The target was QT00_C0002G0402, a small protein of the UPF0147 family, and the sequence used here may represent just one domain of it. The binding site was a helical surface running from Asp60 to Glu88. Along it, Trp77, Val80 and Val85 offered nonpolar surface among polar residues such as Asn64, Asn78 and Ser81 and the acidic Asp60, Glu84 and Glu88.

Target sequence: MCMQLVNNMEMDEINRLLDEINEDRTVPRNIRNLVQEAKNNLNGKQELPVRINSAISILDEVSNDSNIPIYSRTQIWNIVSMLEVMNERAKV

The binder was a nanobody, numbered here sequentially along its chain rather than by an antibody scheme.

Starting nanobody: DVQLVESGGGLVQPGGSLRLSCAASESIFRNYAMAWYRQGPGEQRELVAVIFLSGTEKYADSVKGRFTISRDNAKNMVYLLMSNLRPEDTAVYYCNRLLGGPWGQGTQVTVSS

Every structure below, and every gain, loss or tie in affinity, was computed rather than measured.

In the starting model, the nanobody surrounded target Trp77 with Leu47 from its framework, Val50, Phe52 and Lys58 from the CDR2 loop, and Leu98 from CDR3. Binder Leu53 and Ser54 hydrogen-bonded to target Glu84, while Lys58 formed a salt bridge with target Asp60. Each mutant was built on the best design up to that point, the current lead, and compared with it.

## Mutant 1: Tyr32Phe

Tyr32Phe left predicted affinity essentially unchanged. This CDR1 residue only grazed target Ser81, whether it was tyrosine or phenylalanine. The two differ by a hydroxyl group, which apparently contributed little here. The starting design remained the current lead.

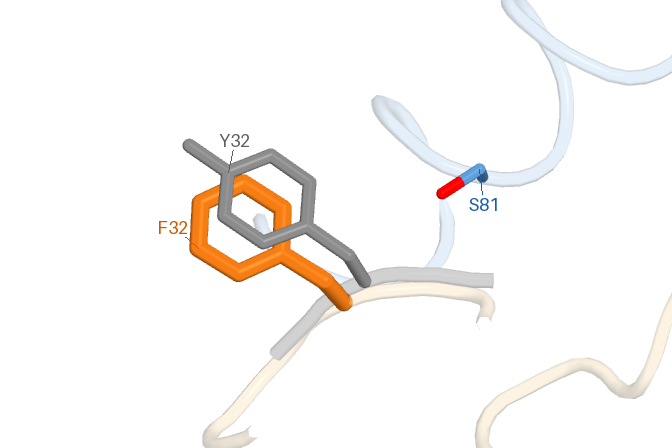
Tyr32Phe beside target Ser81, with the old side chain in gray, the new one in orange and the target in blue. In every panel, a dashed line is a polar contact in that particular model; the discussion ignores those that don't recur across predictions.

## Mutant 2: Leu53Phe/Glu57Pro

Predicted affinity increased with Leu53Phe/Glu57Pro, both in CDR2. The contacts did not explain the gain. Binder Leu53 had made a backbone hydrogen bond to target Glu84, whereas Phe53 merely brushed target Ser81 and Val85. Position 57 had no consistent contact before or after, and binder Lys58 lost its hydrogen bond to target Asn64.

Proline may have stiffened the loop, or removing a glutamate may have helped near an acidic surface, but neither mutation was tested alone. Both were carried forward.

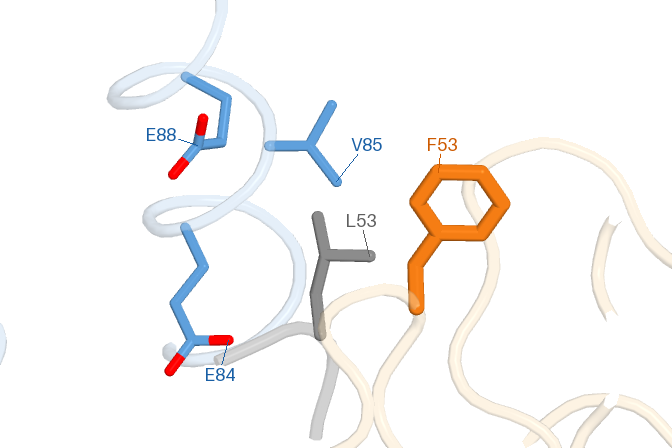
Leu53Phe, shown with target Glu84, Val85 and Glu88.

## Mutant 3: Asn31Phe/Lys58Glu

Asn31Phe/Lys58Glu sharply decreased predicted affinity, and the nanobody could no longer be placed reliably on the target. Asn31, in CDR1, had made only glancing contact with target Val85 and Arg89. Lys58 had paired with target Asp60 and lain against target Trp77.

A glutamate at 58 would put a negative charge opposite Asp60, turning attraction into repulsion. That was the likelier cause, although the bulky Phe31 could also have contributed. Neither mutation was kept.

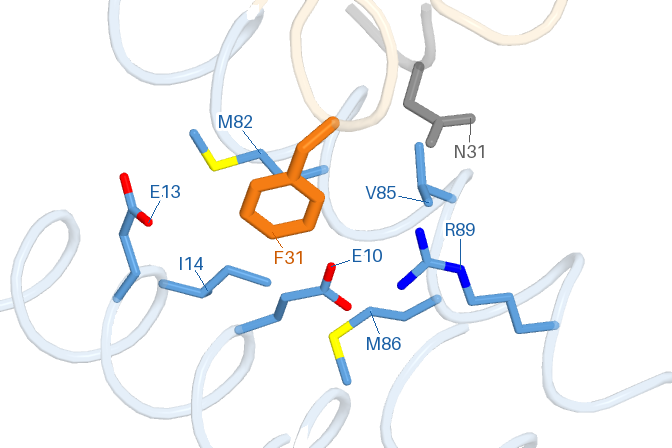
Asn31Phe among target residues including Met82, Val85, Met86 and Arg89.

## Mutant 4: Leu98Ser

On its own, Leu98Ser caused a large decrease in predicted affinity. In the current lead, this CDR3 leucine rested against target Thr74, Trp77 and Asn78, while the serine mutant had no dependable binding pose. Serine is short and polar, and it probably could not cover the tryptophan's surface as leucine had. Leu98 stayed.

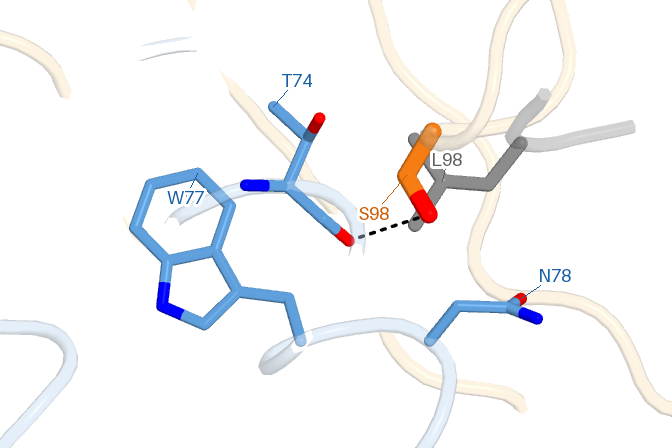
Leu98Ser next to target Thr74, Trp77 and Asn78.

## Mutant 5: Phe52Arg

With Phe52Arg, predicted affinity fell steeply and the modelled complex became unreliable. Binder Phe52 sat in the middle of the site, touching target Trp77, Val80, Ser81 and Glu84. Arginine might seem a natural partner for that glutamate, but it replaces a flat, nonpolar ring with a flexible, charged chain that is costly to bury. The ring's packing was presumably worth more than any new charge pairing, and the mutation was dropped.

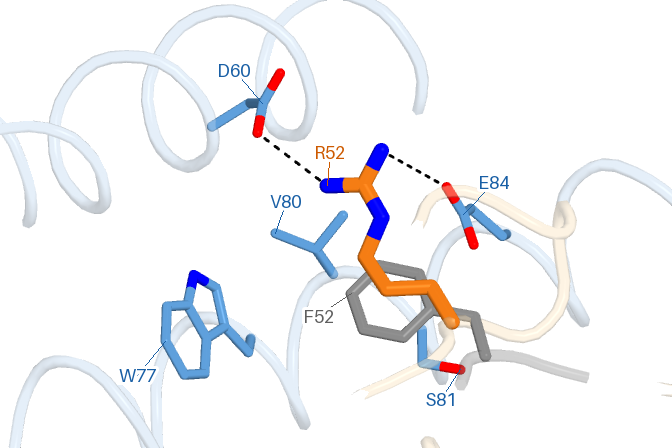
Phe52Arg with target Asp60, Trp77, Val80, Ser81 and Glu84.

## Mutant 6: Phe52His/Ser54Leu

The CDR2 pair Phe52His/Ser54Leu also decreased predicted affinity greatly, leaving no trustworthy pose. Histidine put a smaller, more polar ring where phenylalanine had met target Trp77 and Val80. Leucine removed the hydroxyl with which binder Ser54 had hydrogen-bonded to target Glu84. Either change could have been damaging, and both were discarded.

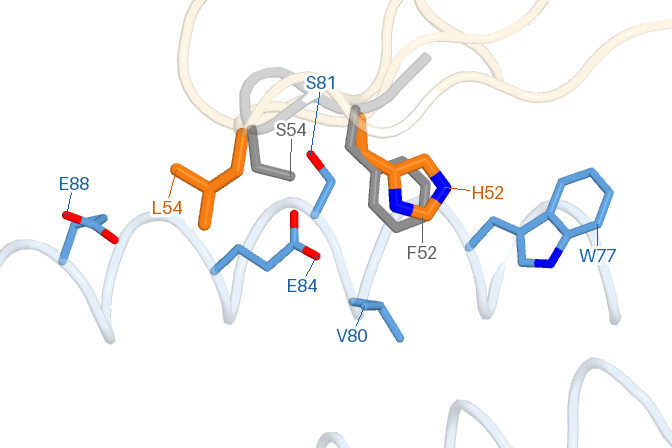
Phe52His/Ser54Leu facing target Trp77, Val80, Ser81, Glu84 and Glu88.

## Mutant 7: Phe52His

Phe52His alone was enough for a large decrease in predicted affinity, again without a credible pose. The histidine could therefore account for the previous result, leaving the effect of Ser54Leu unknown. Aromatic character was evidently not sufficient at binder position 52, and the patch around target Trp77 and Val80 seemed to need phenylalanine's size or its nonpolar surface. The current lead was unchanged.

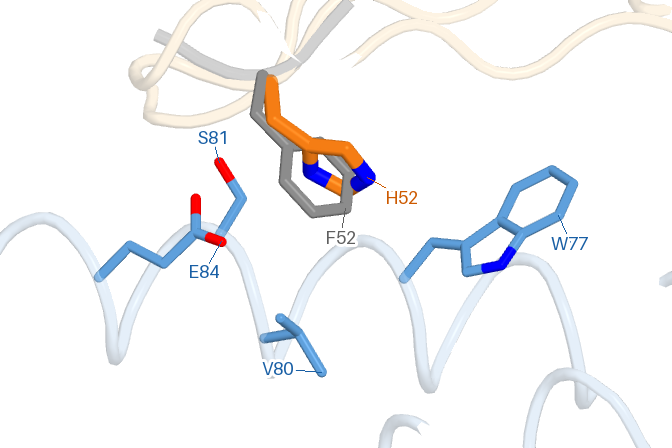
Phe52His against target Trp77, Val80, Ser81 and Glu84.

## Mutant 8: Phe52Trp/Leu99Ile

Combining Phe52Trp with Leu99Ile sent predicted affinity far down, and no convincing complex emerged. Both mutations kept hydrophobic character while altering shape. Tryptophan may have been too large for the space binder Phe52 filled beside target Trp77. Isoleucine, which branches closer to the backbone, may have disturbed the fit of CDR3 Leu99 against target Thr74, Gln75 and Asn78. Their effects could not be separated, and neither was retained.

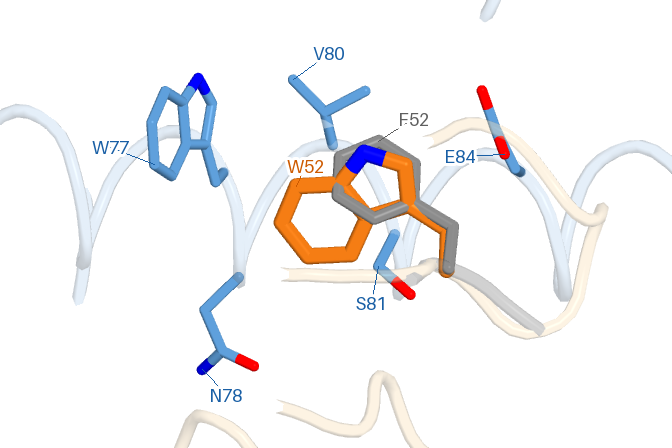
Phe52Trp, laid onto the earlier design's pose, with target Trp77, Asn78, Val80, Ser81 and Glu84.

## Mutant 9: Phe52Tyr/Leu98Asp

For Phe52Tyr/Leu98Asp, the decrease in predicted affinity was large and the binding pose uncertain. Both original residues had leaned on target Trp77. Tyrosine added a hydroxyl to one, and aspartate replaced the other with a short, charged side chain. Given the result with Leu98Ser, the aspartate could plausibly explain the loss, so this mutant said little about tyrosine itself. The pair was set aside.

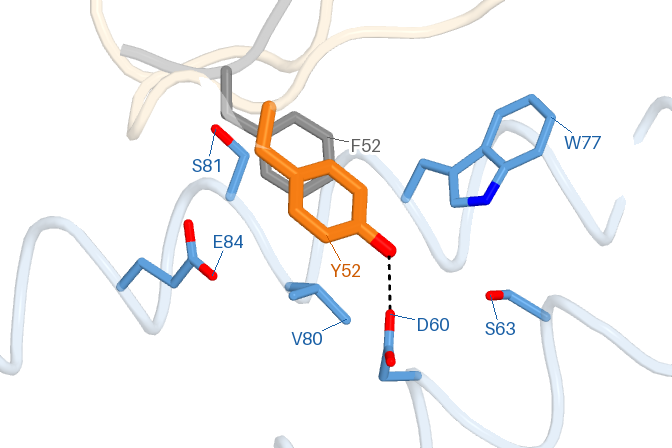
Phe52Tyr near target Asp60, Ser63, Trp77, Val80, Ser81 and Glu84.

## Mutant 10: Leu98Phe

Leu98Phe increased predicted affinity. The phenylalanine touched the same target residues as the leucine, Thr74, Trp77 and Asn78, although neighboring binder Leu99 lost contact with target Gln75. A broader nonpolar face probably covered this patch more fully, a reading consistent with the losses in mutants carrying serine or aspartate here. This mutant became the current lead.

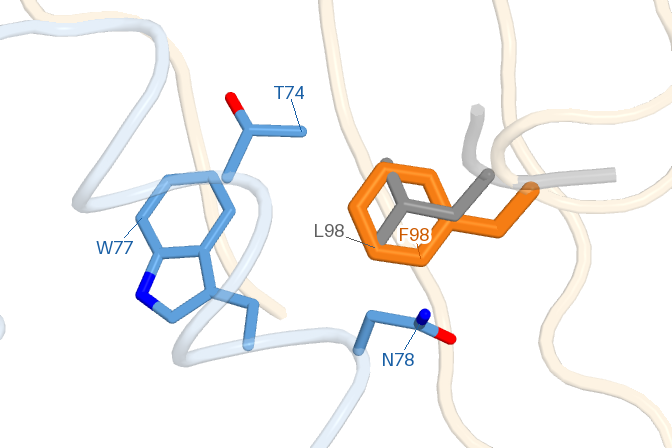
Leu98Phe alongside target Thr74, Trp77 and Asn78.

## Mutant 11: Phe98Thr/Leu99Ser

Predicted affinity dropped heavily with Phe98Thr/Leu99Ser, and the model no longer settled on a reliable pose. Both CDR3 residues had packed against target Thr74 and Asn78, with Phe98 also reaching Trp77. Two small hydroxyl-bearing side chains likely stripped away much of that packing, though the share due to position 99 was unknown. Phe98 and Leu99 were kept.

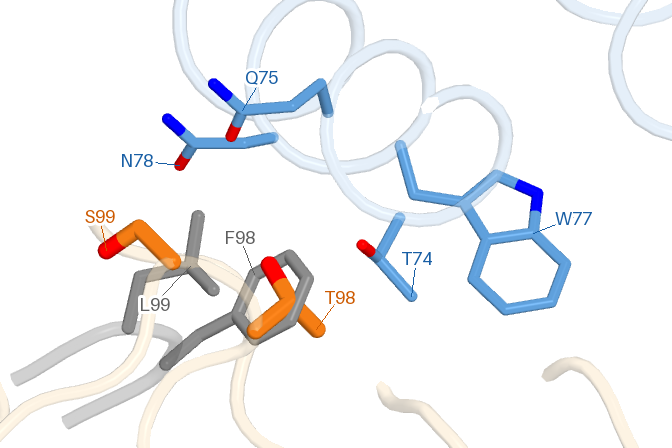
Phe98Thr/Leu99Ser with target Thr74, Gln75, Trp77 and Asn78.

## Mutant 12: Asn31Leu/Phe53Ile

Asn31Leu/Phe53Ile brought an increase in predicted affinity. Binder Phe53 had by now no consistent target contact, whereas Ile53 packed against target Glu84 and Glu88 and restored the backbone hydrogen bond to Glu84. Glutamate has nonpolar carbons below its charged tip, and a compact aliphatic residue can rest on them. Binder Leu31 only skimmed target Val85, Glu88 and Arg89, much as Asn31 had skimmed Val85.

Elsewhere, binder Tyr32 settled against target Val85, Lys58 gained a hydrogen bond to target Ser63, and Ser54 bonded to Glu84 through its backbone instead of its side chain. Both Phe98 and Leu99 lost contact with target Thr74. The contacts pointed toward Ile53 as the main contributor, but it was not tested separately. Both mutations entered the current lead.

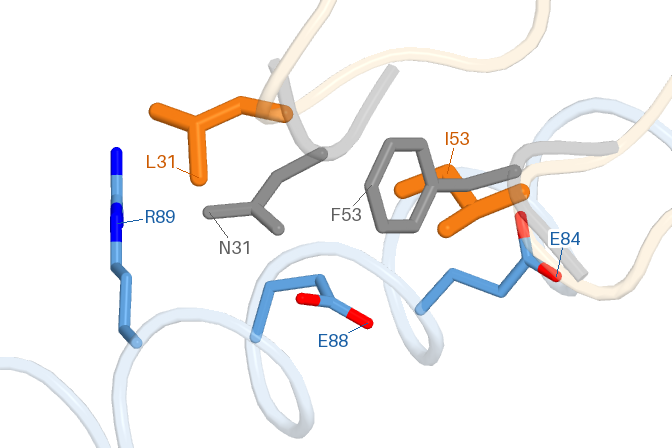
Asn31Leu/Phe53Ile near target Glu84, Glu88 and Arg89, with the old binder laid onto the new pose.

## Mutant 13: Val50Ile

Val50Ile made no appreciable difference to predicted affinity. Either side chain at this CDR2 position packed against target Trp77, suggesting room for an extra carbon but little reward for it. The current lead kept its valine.

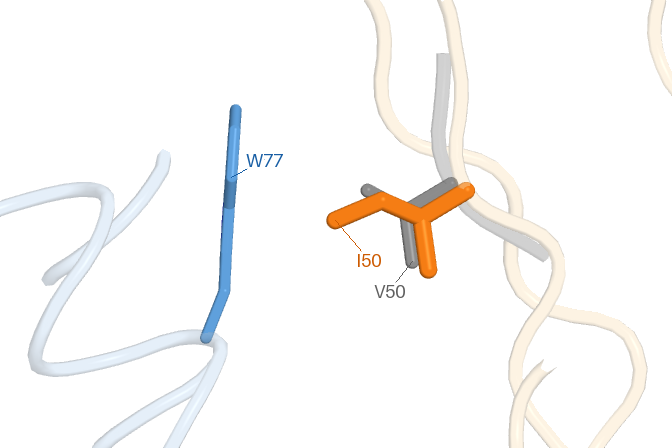
Val50Ile beside target Trp77.

## Mutant 14: Lys58Arg

Lys58Arg produced a large decrease in predicted affinity. Arginine preserved the salt bridge with target Asp60 and the packing on Trp77, but lost lysine's hydrogen bonds to target Ser63, Asn64 and the Asp60 backbone. Binder Tyr32 also came away from target Val85. New contacts from binder Ile53 to Val85 and from the Ser54 side chain to target Glu84 did not compensate.

Positive charge alone was therefore not enough. Lysine's compact tip probably fitted this polar cluster in a way that arginine's wide, flat group could not, and Lys58 stayed.

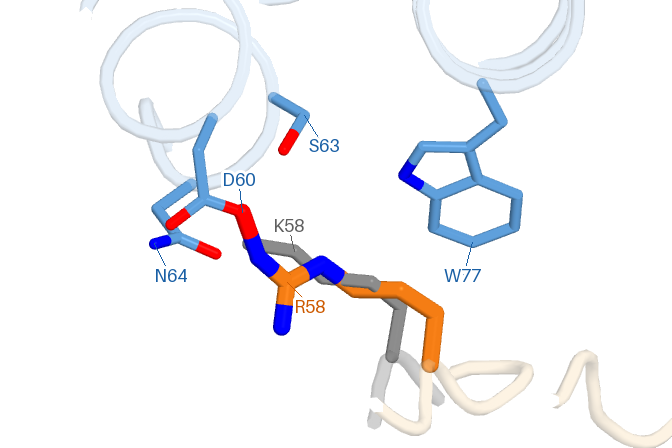
Lys58Arg amid target Asp60, Ser63, Asn64 and Trp77.

## Mutant 15: Tyr32His

An increase in predicted affinity followed Tyr32His. Binder Tyr32 had packed on target Val85, yet His32 made no consistent target contact. Instead, binder Ser54 regained its side-chain hydrogen bond to target Glu84, and Phe98 returned to target Thr74. The smaller ring may have let the other loops seat better, which would also fit the neutral result with similarly sized phenylalanine, but the explanation remained tentative. His32 was carried forward.

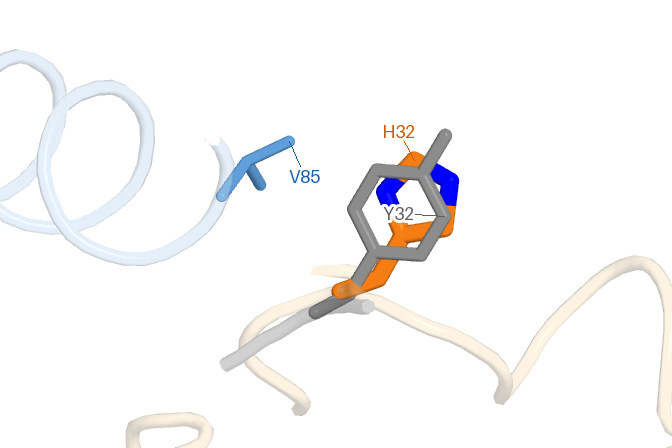
Tyr32His and target Val85.

## Mutant 16: Ile53Leu/Ser54Ala

Ile53Leu/Ser54Ala decreased predicted affinity. Both binder positions kept their backbone hydrogen bonds to target Glu84. However, Leu53 packed only on target Glu84 and Glu88, where Ile53 had also reached Val85, and Ala54 lacked the hydroxyl that had bonded to Glu84. Binder Lys58 gained a hydrogen bond to the backbone of target Asp60, apparently too little to offset these losses. Either mutation might have been responsible, and neither was adopted.

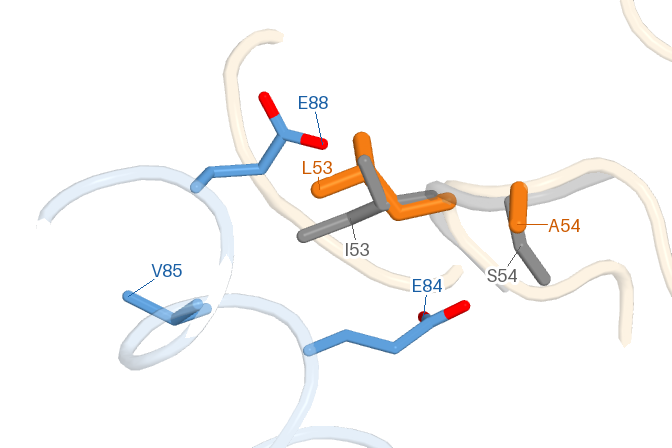
Ile53Leu/Ser54Ala with target Glu84, Val85 and Glu88.

## The resulting design

The best design overall was mutant 15, carrying Asn31Leu/Tyr32His/Leu53Ile/Glu57Pro/Leu98Phe relative to the start. Its predicted affinity was far higher than that of the starting nanobody, although confidence in the modelled interface was only moderate. In that model, binder Leu31 packed on target Glu88, and framework Asp61 formed a salt bridge with target Arg73.

Final nanobody: DVQLVESGGGLVQPGGSLRLSCAASESIFRLHAMAWYRQGPGEQRELVAVIFISGTPKYADSVKGRFTISRDNAKNMVYLLMSNLRPEDTAVYYCNRFLGGPWGQGTQVTVSS

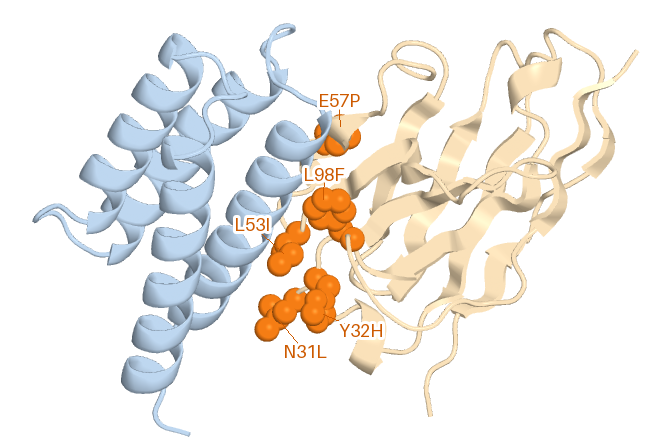
The whole final complex, with the target in pale blue, the binder in pale orange and the side chains that differ from the start as orange spheres.

## What the target wants from a binder

The predictions favored a close-fitting nonpolar collar around target Trp77, made of binder Leu47, Val50, Phe52 and Phe98, with Leu99 resting on nearby target Asn78. Phenylalanine was preferred at 52, where arginine and histidine each sharply lowered predicted affinity, while tryptophan and tyrosine appeared only in unfavorable pairs. Position 98 did best with a large hydrophobic ring, and position 50 accepted valine or isoleucine.

On one side of that collar, the predictions favored lysine specifically at binder position 58, meeting target Asp60, Ser63 and Asn64. On the other, they favored Ile53 lying across target Glu84, Val85 and Glu88, together with Ser54 hydrogen-bonding to Glu84. Histidine was preferred at binder position 32 despite making no steady contact, while Leu31 and Pro57 were supported only as members of pairs.

The changes to avoid, according to these models, were polar or charged residues at binder positions 52 and 98, and either reversing the charge of Lys58 or swapping it for arginine.